Design review of a nanobody against a bacterial HIT domain-containing protein

The target is a bacterial HIT domain-containing protein: MESCTFCSIIAGGEPVTWVEREEHAVAFAPLPASALAPGHTLVVPVAHTADLLSADPTSLAACTALARRVGLALRGALGATGTVLLQASGTDAGQSVPHLHFHVVPCWPDDGTTHWPEPPSAHVHDGDPYADLRAMFD

The starting nanobody, numbered sequentially along its chain, is: QVQLQESGGGLVQAGGSLRLSCAASGNISGIGWMGWYRQAPGKEREFVAGIYGDVTAYADSVKGRFTISRDNAKNTVYLQMNSLKPEDTAVYYCAAEKLRRGNPYWGQGTQVTVSS

Modelled complex:
Amino acid sequence: MESCTFCSIIAGGEPVTWVEREEHAVAFAPLPASALAPGHTLVVPVAHTADLLSADPTSLAACTALARRVGLALRGALGATGTVLLQASGTDAGQSVPHLHFHVVPCWPDDGTTHWPEPPSAHVHDGDPYADLRAMFD
Amino acid sequence: QVQLQESGGGLVQAGGSLRLSCAASGNISGIGWMGWYRQAPGKEREFVAGIYGDVTAYADSVKGRFTISRDNAKNTVYLQMNSLKPEDTAVYYCAAEKLRRGNPYWGQGTQVTVSS
């Protein structure tokens, strides 16, 4: 038996505040204690996939299209002047639920939030990381 | 504008099985979620099982005994109920919700009675 909280939410096993439901992706409010801003919305594929790196193209396309529509709605309804899209793959990136989810986080001037990692990573790579990275696309 | 017709309820002895069906008709375009709730006398209606696409969820009290399935071509959802117990006795209601932010549609309910 799979014990995925997001799958249970999608199939009606746990209550949630819905923003939108589509064939391949859904949007809902996070728990209030986890909310990063008023209108913070989770966008989640209906299909269970662990993260961005393992996701199928249908789930990716559906989630990014829905996230865009949520961002536009946040601008229109809440006057958001910026939008941050967050996704973390793996525990070292801070992923706690192993079902792909995107955070659509509205922003306003001087809202007190930070969305860029600081300080920069302390990880040191020997050599030219971009040469090594490019070699993986050959 | 969606009509839900349940069938398959009845009287069964403990340990037995029943299969409930719920056929959707009318303006069925865009039904995304379907599921089952139940209500025993004097109790609140409780979630039993739900299905959205291929994703399913079950109440803890029925996990491993009940299976929800859906035939999209027939717009019908099924609840296979195995290893029935007297505490499963209730009126079982089919529910459906359209994509987007639809309110649920409800069937009229079908009685399931499990005797010892």
């Amino acid at each position: 038996m799979e014990s995925c909280t997001f799958c249970s939410i999608i199939a009606g096993g746990e209550p949630v505040t819905w923003v939108e439901r589509e064939e391949h992706a859904v949007a809902f409010a996070p728990l209030p204690a986890s909310a990063l801003a008023p209108g913070h919305t989770l966008v989640v594929p209906v299909a269970h996939t662990a993260d961005l790196l393992s996701a199928d193209p249908t789930s990716l396309a559906a989630c990014t299209a829905l996230a865009r529509r949520v961002g536009l709605a946040l601008r229109g309804a809440l006057g958001a002047t910026g939008t941050v899209l967050l996704q973390a793959s793996g525990t070292d990136a801070g992923q706690s639920v192993p079902h792909l989810h995107f955070h659509v986080v509205p922003c306003w001037p001087d809202d007190g939030t930070t969305h860029w990692p600081e300080p920069p990573s302390a990880h040191v790579h020997d050599g030219d990381p971009y040469a090594d990275l490019r070699a993986m696309f050959d | 504008q969606v009509q839900l017709q349940e069938s398959g309820g009845g009287l069964v002895q403990a340990g037995g099985s029943l299969r409930l069906s719920c056929a959707a008709s009318g303006n069925i375009s865009g039904i995304g979620w379907m599921g089952w709730y139940r209500q025993a006398p004097g109790k609140e209606r409780e979630f039993v099982a739900g299905i959205y696409g291929d994703v399913t969820a079950y109440a803890d009290s029925v996990k491993g005994r009940f299976t929800i399935s859906r035939d999209n071509a027939k717009n019908t959802v099924y609840l296979q109920m195995n290893s029935l117990k007297p505490e499963d006795t209730a009126v079982y209601y089919c529910a459906a919700e359209k994509l987007r932010r639809g309110n649920p549609y409800w069937g009229q309910g079908t009685q399931v009675t499990v005797s010892s």

Nothing here is measured in the lab, and every structure and outcome is a computational prediction.

The first variant is E97Q, in the binder's CDR3, where E97 forms a salt bridge with target R21. Compared with the starting design, the binder carrying E97Q shows a predicted gain in affinity. Q97 holds R21 through a hydrogen bond, and binder A57 picks up a contact with target S8. A neutral polar partner seems to be enough for this arginine, perhaps because an amide costs less to pull out of water than a carboxylate. This design becomes the running best.

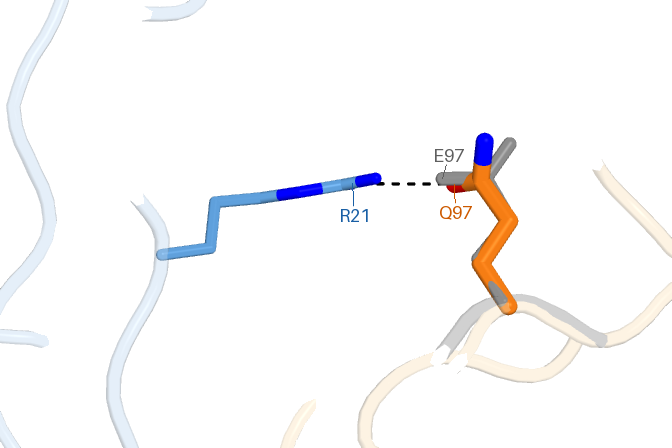
E97Q beside target R21, with the old side chain in gray, the new one in orange and the target in blue. Each close-up shows one of several predicted models, with close polar atoms joined by dashes; the text follows the consensus of the predictions, so the two can differ.

R100Q changes a CDR3 arginine that lies against target E20 and E22, forms salt bridges with both, and sits near the like-charged target R69. Its backbone also hydrogen bonds to that of target R21. Following R100Q, the binder is predicted to bind more weakly. Only the backbone bond survives. Glutamine probably leaves a sizeable side chain beside the glutamates without the charge pairing that compensates for its presence, and the swap is dropped.

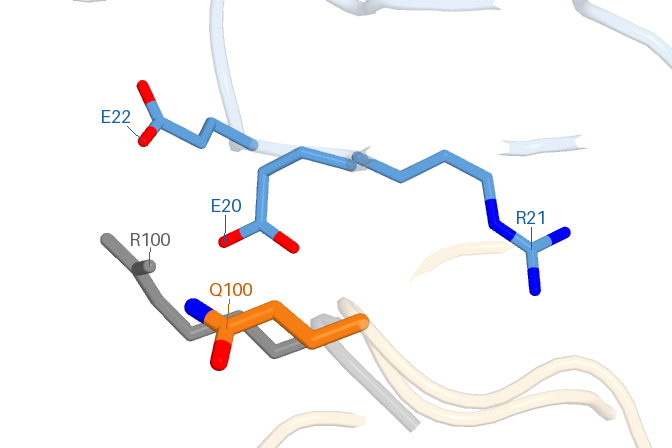
R100Q with target E20, R21 and E22.

V55L lengthens a CDR2 side chain that rests on target C7 and V46. Placed in the running best, it shifts predicted binding unfavorably. Leucine keeps C7 but trades V46 for target I10, while binder Y52 loses its contact with target R21. Both side chains are hydrophobic, so the likely problem is shape, with the longer one disturbing the fit nearby. V55 stays.

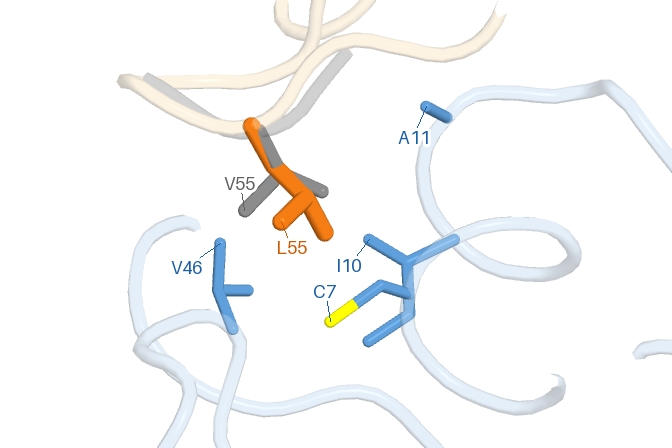
V55L among target C7, I10, A11 and V46.

Y52Q replaces a CDR2 tyrosine that sits against target I10, R21 and V46 and hydrogen bonds to the backbone of target E22. In the prediction, this variant performs worse than the running best. Glutamine still touches R21 and V46, and it hydrogen bonds to R21 and the backbone of target E22 and E23. However, the I10 contact disappears, as does the bond from binder Q97 to R21. The added polar contacts apparently cannot make up for these losses, so Y52 is retained.

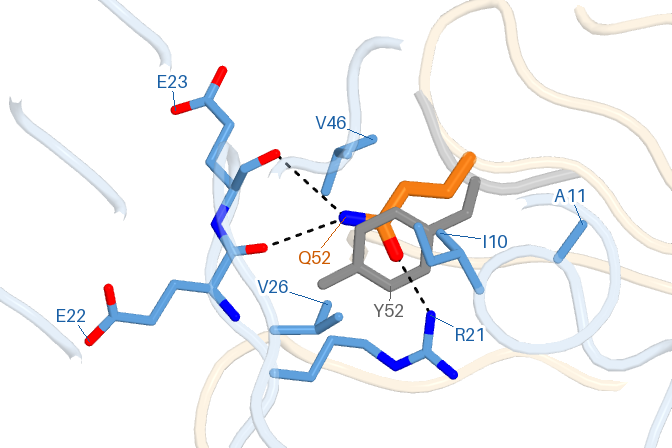
Y52Q with surrounding target residues, including I10, R21, E22, E23 and V46.

W33S shrinks the CDR1 tryptophan that covers target A11 and hydrogen bonds to its backbone. Relative to the running best, the binder carrying W33S shows a computed loss of affinity. Serine makes no lasting contact with the target, and binder A57 also comes away from A11. It is presumably too short to supply either the indole's broad surface or its hydrogen bond, and W33 is kept.

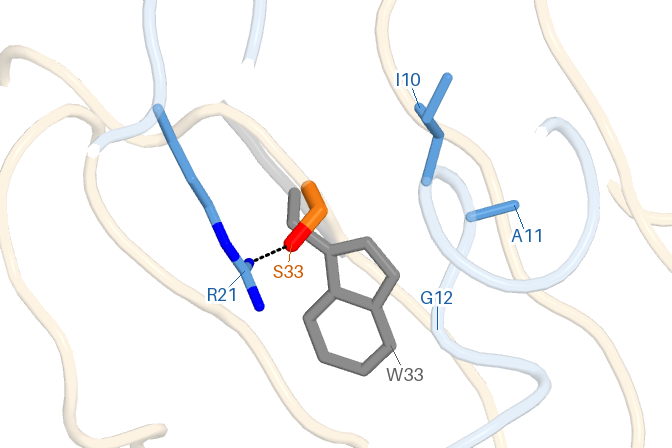
W33S near target I10, A11, G12 and R21.

V55E puts a negative charge where the CDR2 valine meets target C7 and V46. After this swap, the binder is expected to bind far more weakly. The variant cannot be placed reliably on the target, so its contacts are unknown. A plausible cause is the cost of pressing a carboxylate against a nonpolar patch. The running best is unchanged.

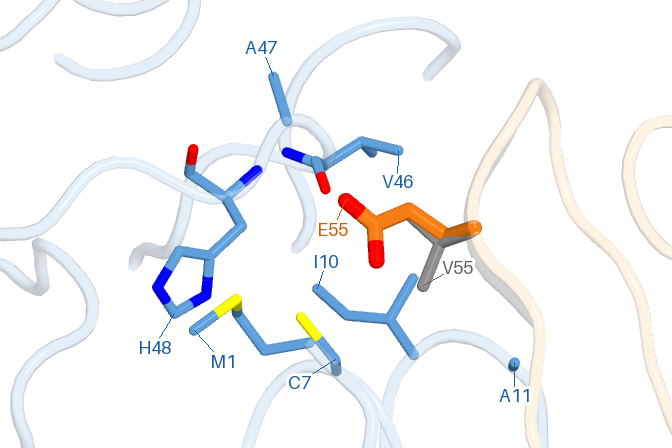
V55E laid onto the earlier design's pose, with target residues including C7, I10, V46 and H48.

Y52W enlarges the CDR2 ring that contacts target I10, R21 and V46 and bonds to the backbone of target E22. Introduced into the running best, it moves modelled binding sharply downward. No dependable binding arrangement emerges. Tryptophan is bulkier than tyrosine and lacks its hydroxyl, which suggests that aromatic character alone does not satisfy this site. The swap is set aside.

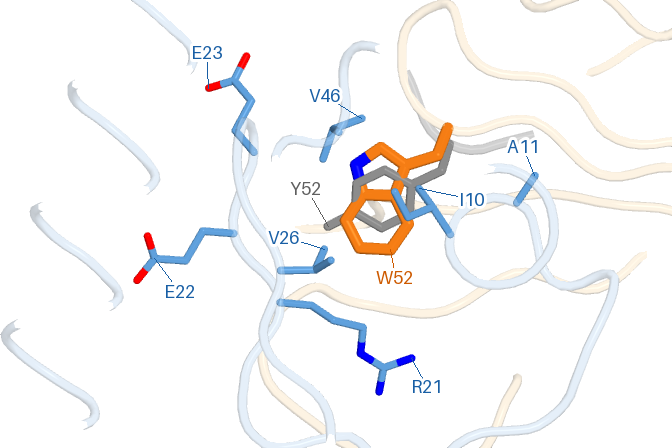
Y52W among target residues including I10, R21, E22, V26 and V46.

I51F alters a CDR2 residue that only grazes target A11. Against the target, this variant is predicted to do worse than the running best. Phenylalanine is just as marginal to the interface, so the contacts do not explain the result. The larger ring might disturb the binder's own packing next to Y52. I51 remains.

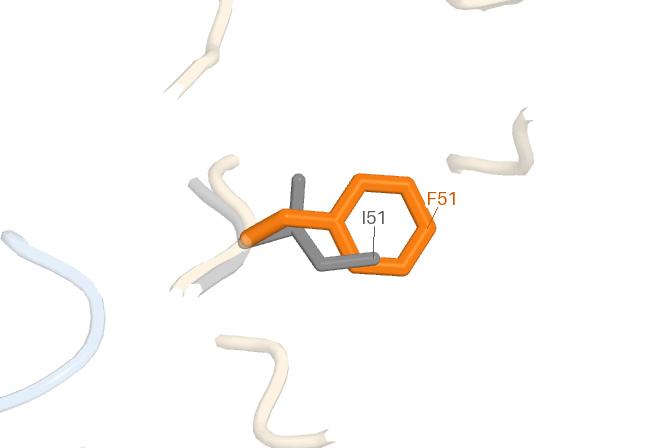
I51F, with no target residue close enough to be drawn.

L99Y brings an aromatic ring to a CDR3 position where leucine leans on target E22 and E23. Compared with the running best, the binder carrying L99Y gains predicted affinity. Tyrosine lies against the same glutamates, and binder Y52 now also reaches target V26. A flat ring with a polar tip may suit this charged loop better than a purely aliphatic group, although no new hydrogen bond appears. L99Y joins E97Q in the running best.

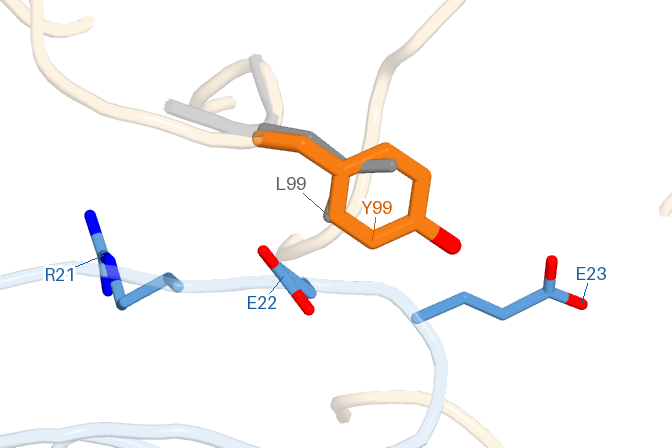
L99Y beside target R21, E22 and E23.

Y52P puts proline in place of the CDR2 tyrosine, which at this stage touches target I10, R21, V26 and V46 and bonds to the backbone of target E22. With Y52P, the binder is predicted to bind much more weakly. Its position on the target is too uncertain for contacts to be read. Proline removes both the aromatic ring and the hydroxyl, and it restricts the backbone, any of which could contribute. Tyrosine stays.

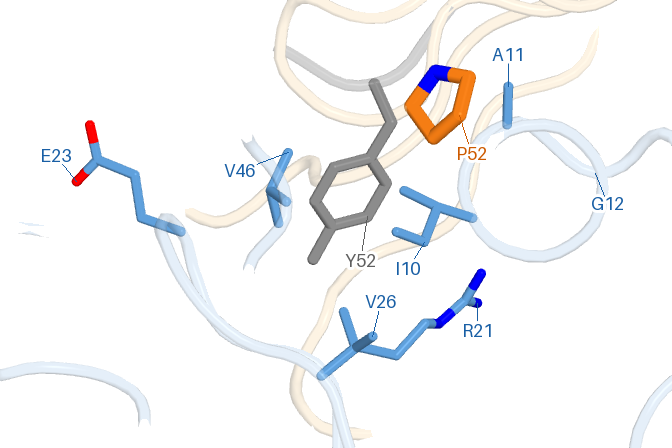
Y52P laid onto the earlier design's pose, with target residues including I10, R21, V26 and V46.

R100G removes the side chain of the CDR3 arginine, which now rests on target E20, forms a salt bridge with it, and pairs backbone to backbone with target R21. Placed in the running best, R100G shifts predicted binding favorably. Glycine gives up the salt bridge but keeps the backbone pairing, and its backbone makes a further hydrogen bond to R21. Binder Q97 and Y99 settle against R21 and binder R101 against target V19, while binder Y52 lets go of target V26.

The likely reason is that glycine's small size and flexibility let CDR3 sit closer to the target's strand. That would explain the contrast with glutamine, which loses the charge without freeing as much room. The running best now carries E97Q/L99Y/R100G.

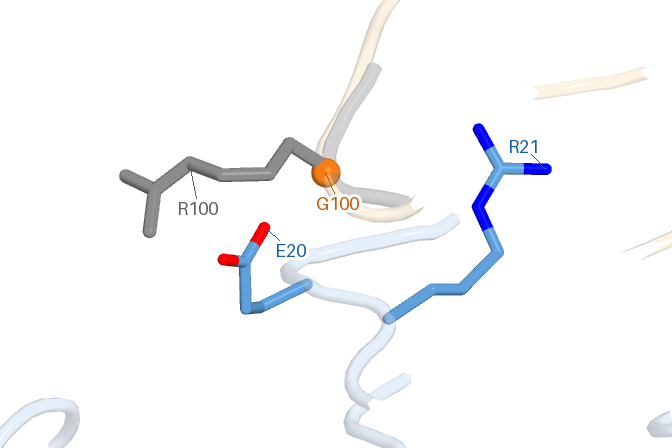
R100G with target E20 and R21.

I51V trims the CDR2 isoleucine that brushes target A11. In the prediction, this variant performs on par with the running best. Valine likewise hardly meets A11. Taken with I51F, this suggests that the position accepts a slightly smaller branched residue more readily than a large ring. The swap is not carried forward.

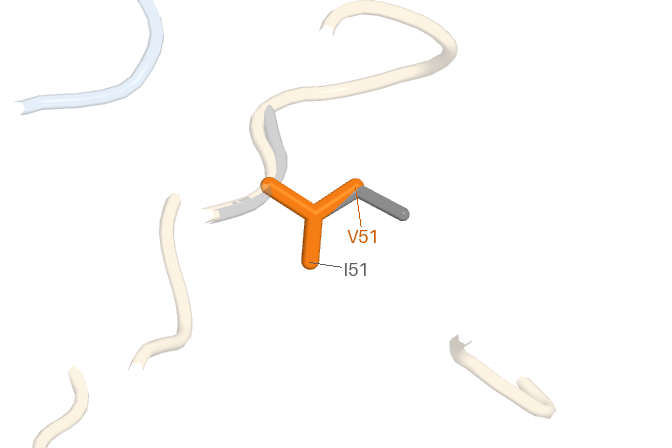
I51V, shown without target residues because none lies close enough.

G100L restores a side chain at the CDR3 position where glycine holds target R21 through backbone hydrogen bonds. Next to the running best, the binder carrying G100L shows a large loss of computed affinity. Leucine touches target E20 and keeps the backbone pairing, but the additional bond to R21 is gone. Binder Y99 leaves R21, and binder R101 leaves target V19. Much of what came with glycine is undone, which supports the idea that bulk here holds the loop away, and leucine has no charge to offer in return. G100 stays.

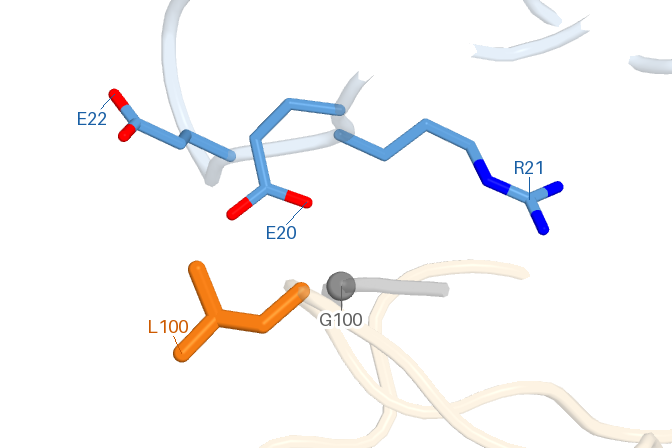
G100L beside target E20, R21 and E22.

G50S adds a small polar side chain in CDR2, where glycine makes only glancing contact with target A11. Following G50S, the binder is expected to bind far more weakly. Serine hydrogen bonds to the A11 backbone, and binder Y52 regains target V26. However, the binder's framework residue F47 loses target G12 and G13, and binder A57 loses A11. Even this small group seems to act as a wedge, costing more in packing than its hydrogen bond returns. G50 is kept.

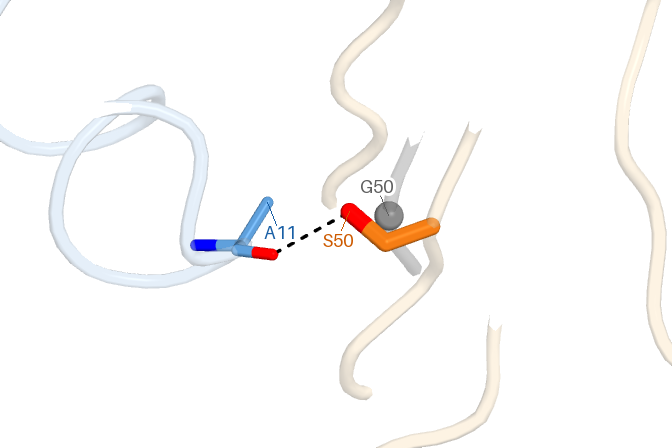
G50S next to target A11.

W33I puts a branched aliphatic residue in place of the CDR1 tryptophan that lies on target A11 and bonds to its backbone. In the running best, this swap shifts predicted binding strongly for the worse. Isoleucine still touches A11 but cannot make the hydrogen bond. Binder A57 loses A11, as it does with W33S, while binder Y52 picks up target V26. Hydrophobic contact alone appears insufficient without the indole's size and donor group, and the swap is dropped.

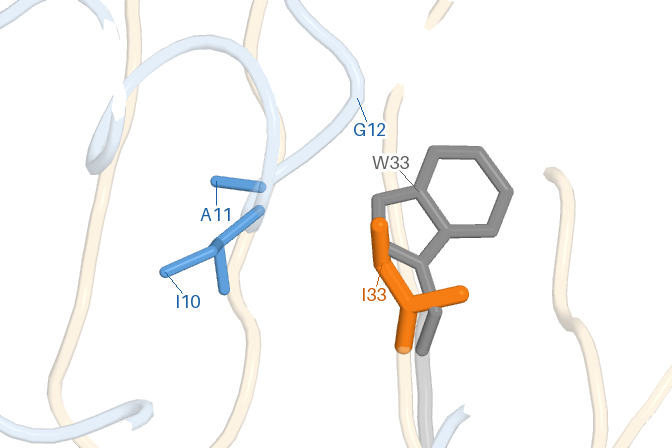
W33I near target I10, A11 and G12.

The best design overall is E97Q/L99Y/R100G, which has a confidently modelled interface and is predicted to bind far better than the starting nanobody. Its sequence is: QVQLQESGGGLVQAGGSLRLSCAASGNISGIGWMGWYRQAPGKEREFVAGIYGDVTAYADSVKGRFTISRDNAKNTVYLQMNSLKPEDTAVYYCAAQKYGRGNPYWGQGTQVTVSS

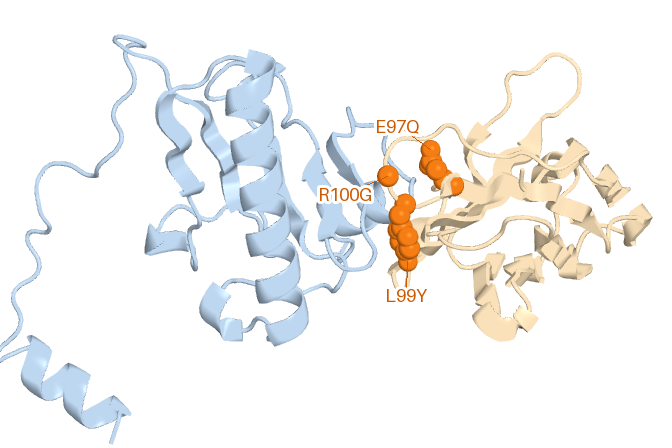
The final complex, with the target in pale blue, the binder in pale orange and the side chains changed by E97Q/L99Y/R100G as orange spheres.

The predictions favor a binder whose CDR3 fits closely along target V19 to E23, centered on R21. On the binder, that means a neutral hydrogen-bonding glutamine at 97, tyrosine at 99 and glycine at 100, with R101 lying on target V19 and forming a salt bridge with target E20. Charge pairing is not always the preferred option, since the salt bridges at binder positions 97 and 100 both give way to better alternatives. Uncharged bulk at 100, whether glutamine or leucine, is best avoided.

Around target C7 to G13 and V46, the predictions favor the binder's starting residues. Position 33 calls for tryptophan and position 52 for tyrosine, each combining ring packing with a hydrogen bond to the target's backbone. Position 55 suits a compact nonpolar valine, and position 50 suits glycine, which appears to leave room for binder F47 and A57 to reach the target. Position 51 takes isoleucine or valine. The changes to avoid are a charge or extra length at 55, a large ring at 51, replacement of the rings at 33 and 52, and new hydrogen bonds that come at the expense of close packing.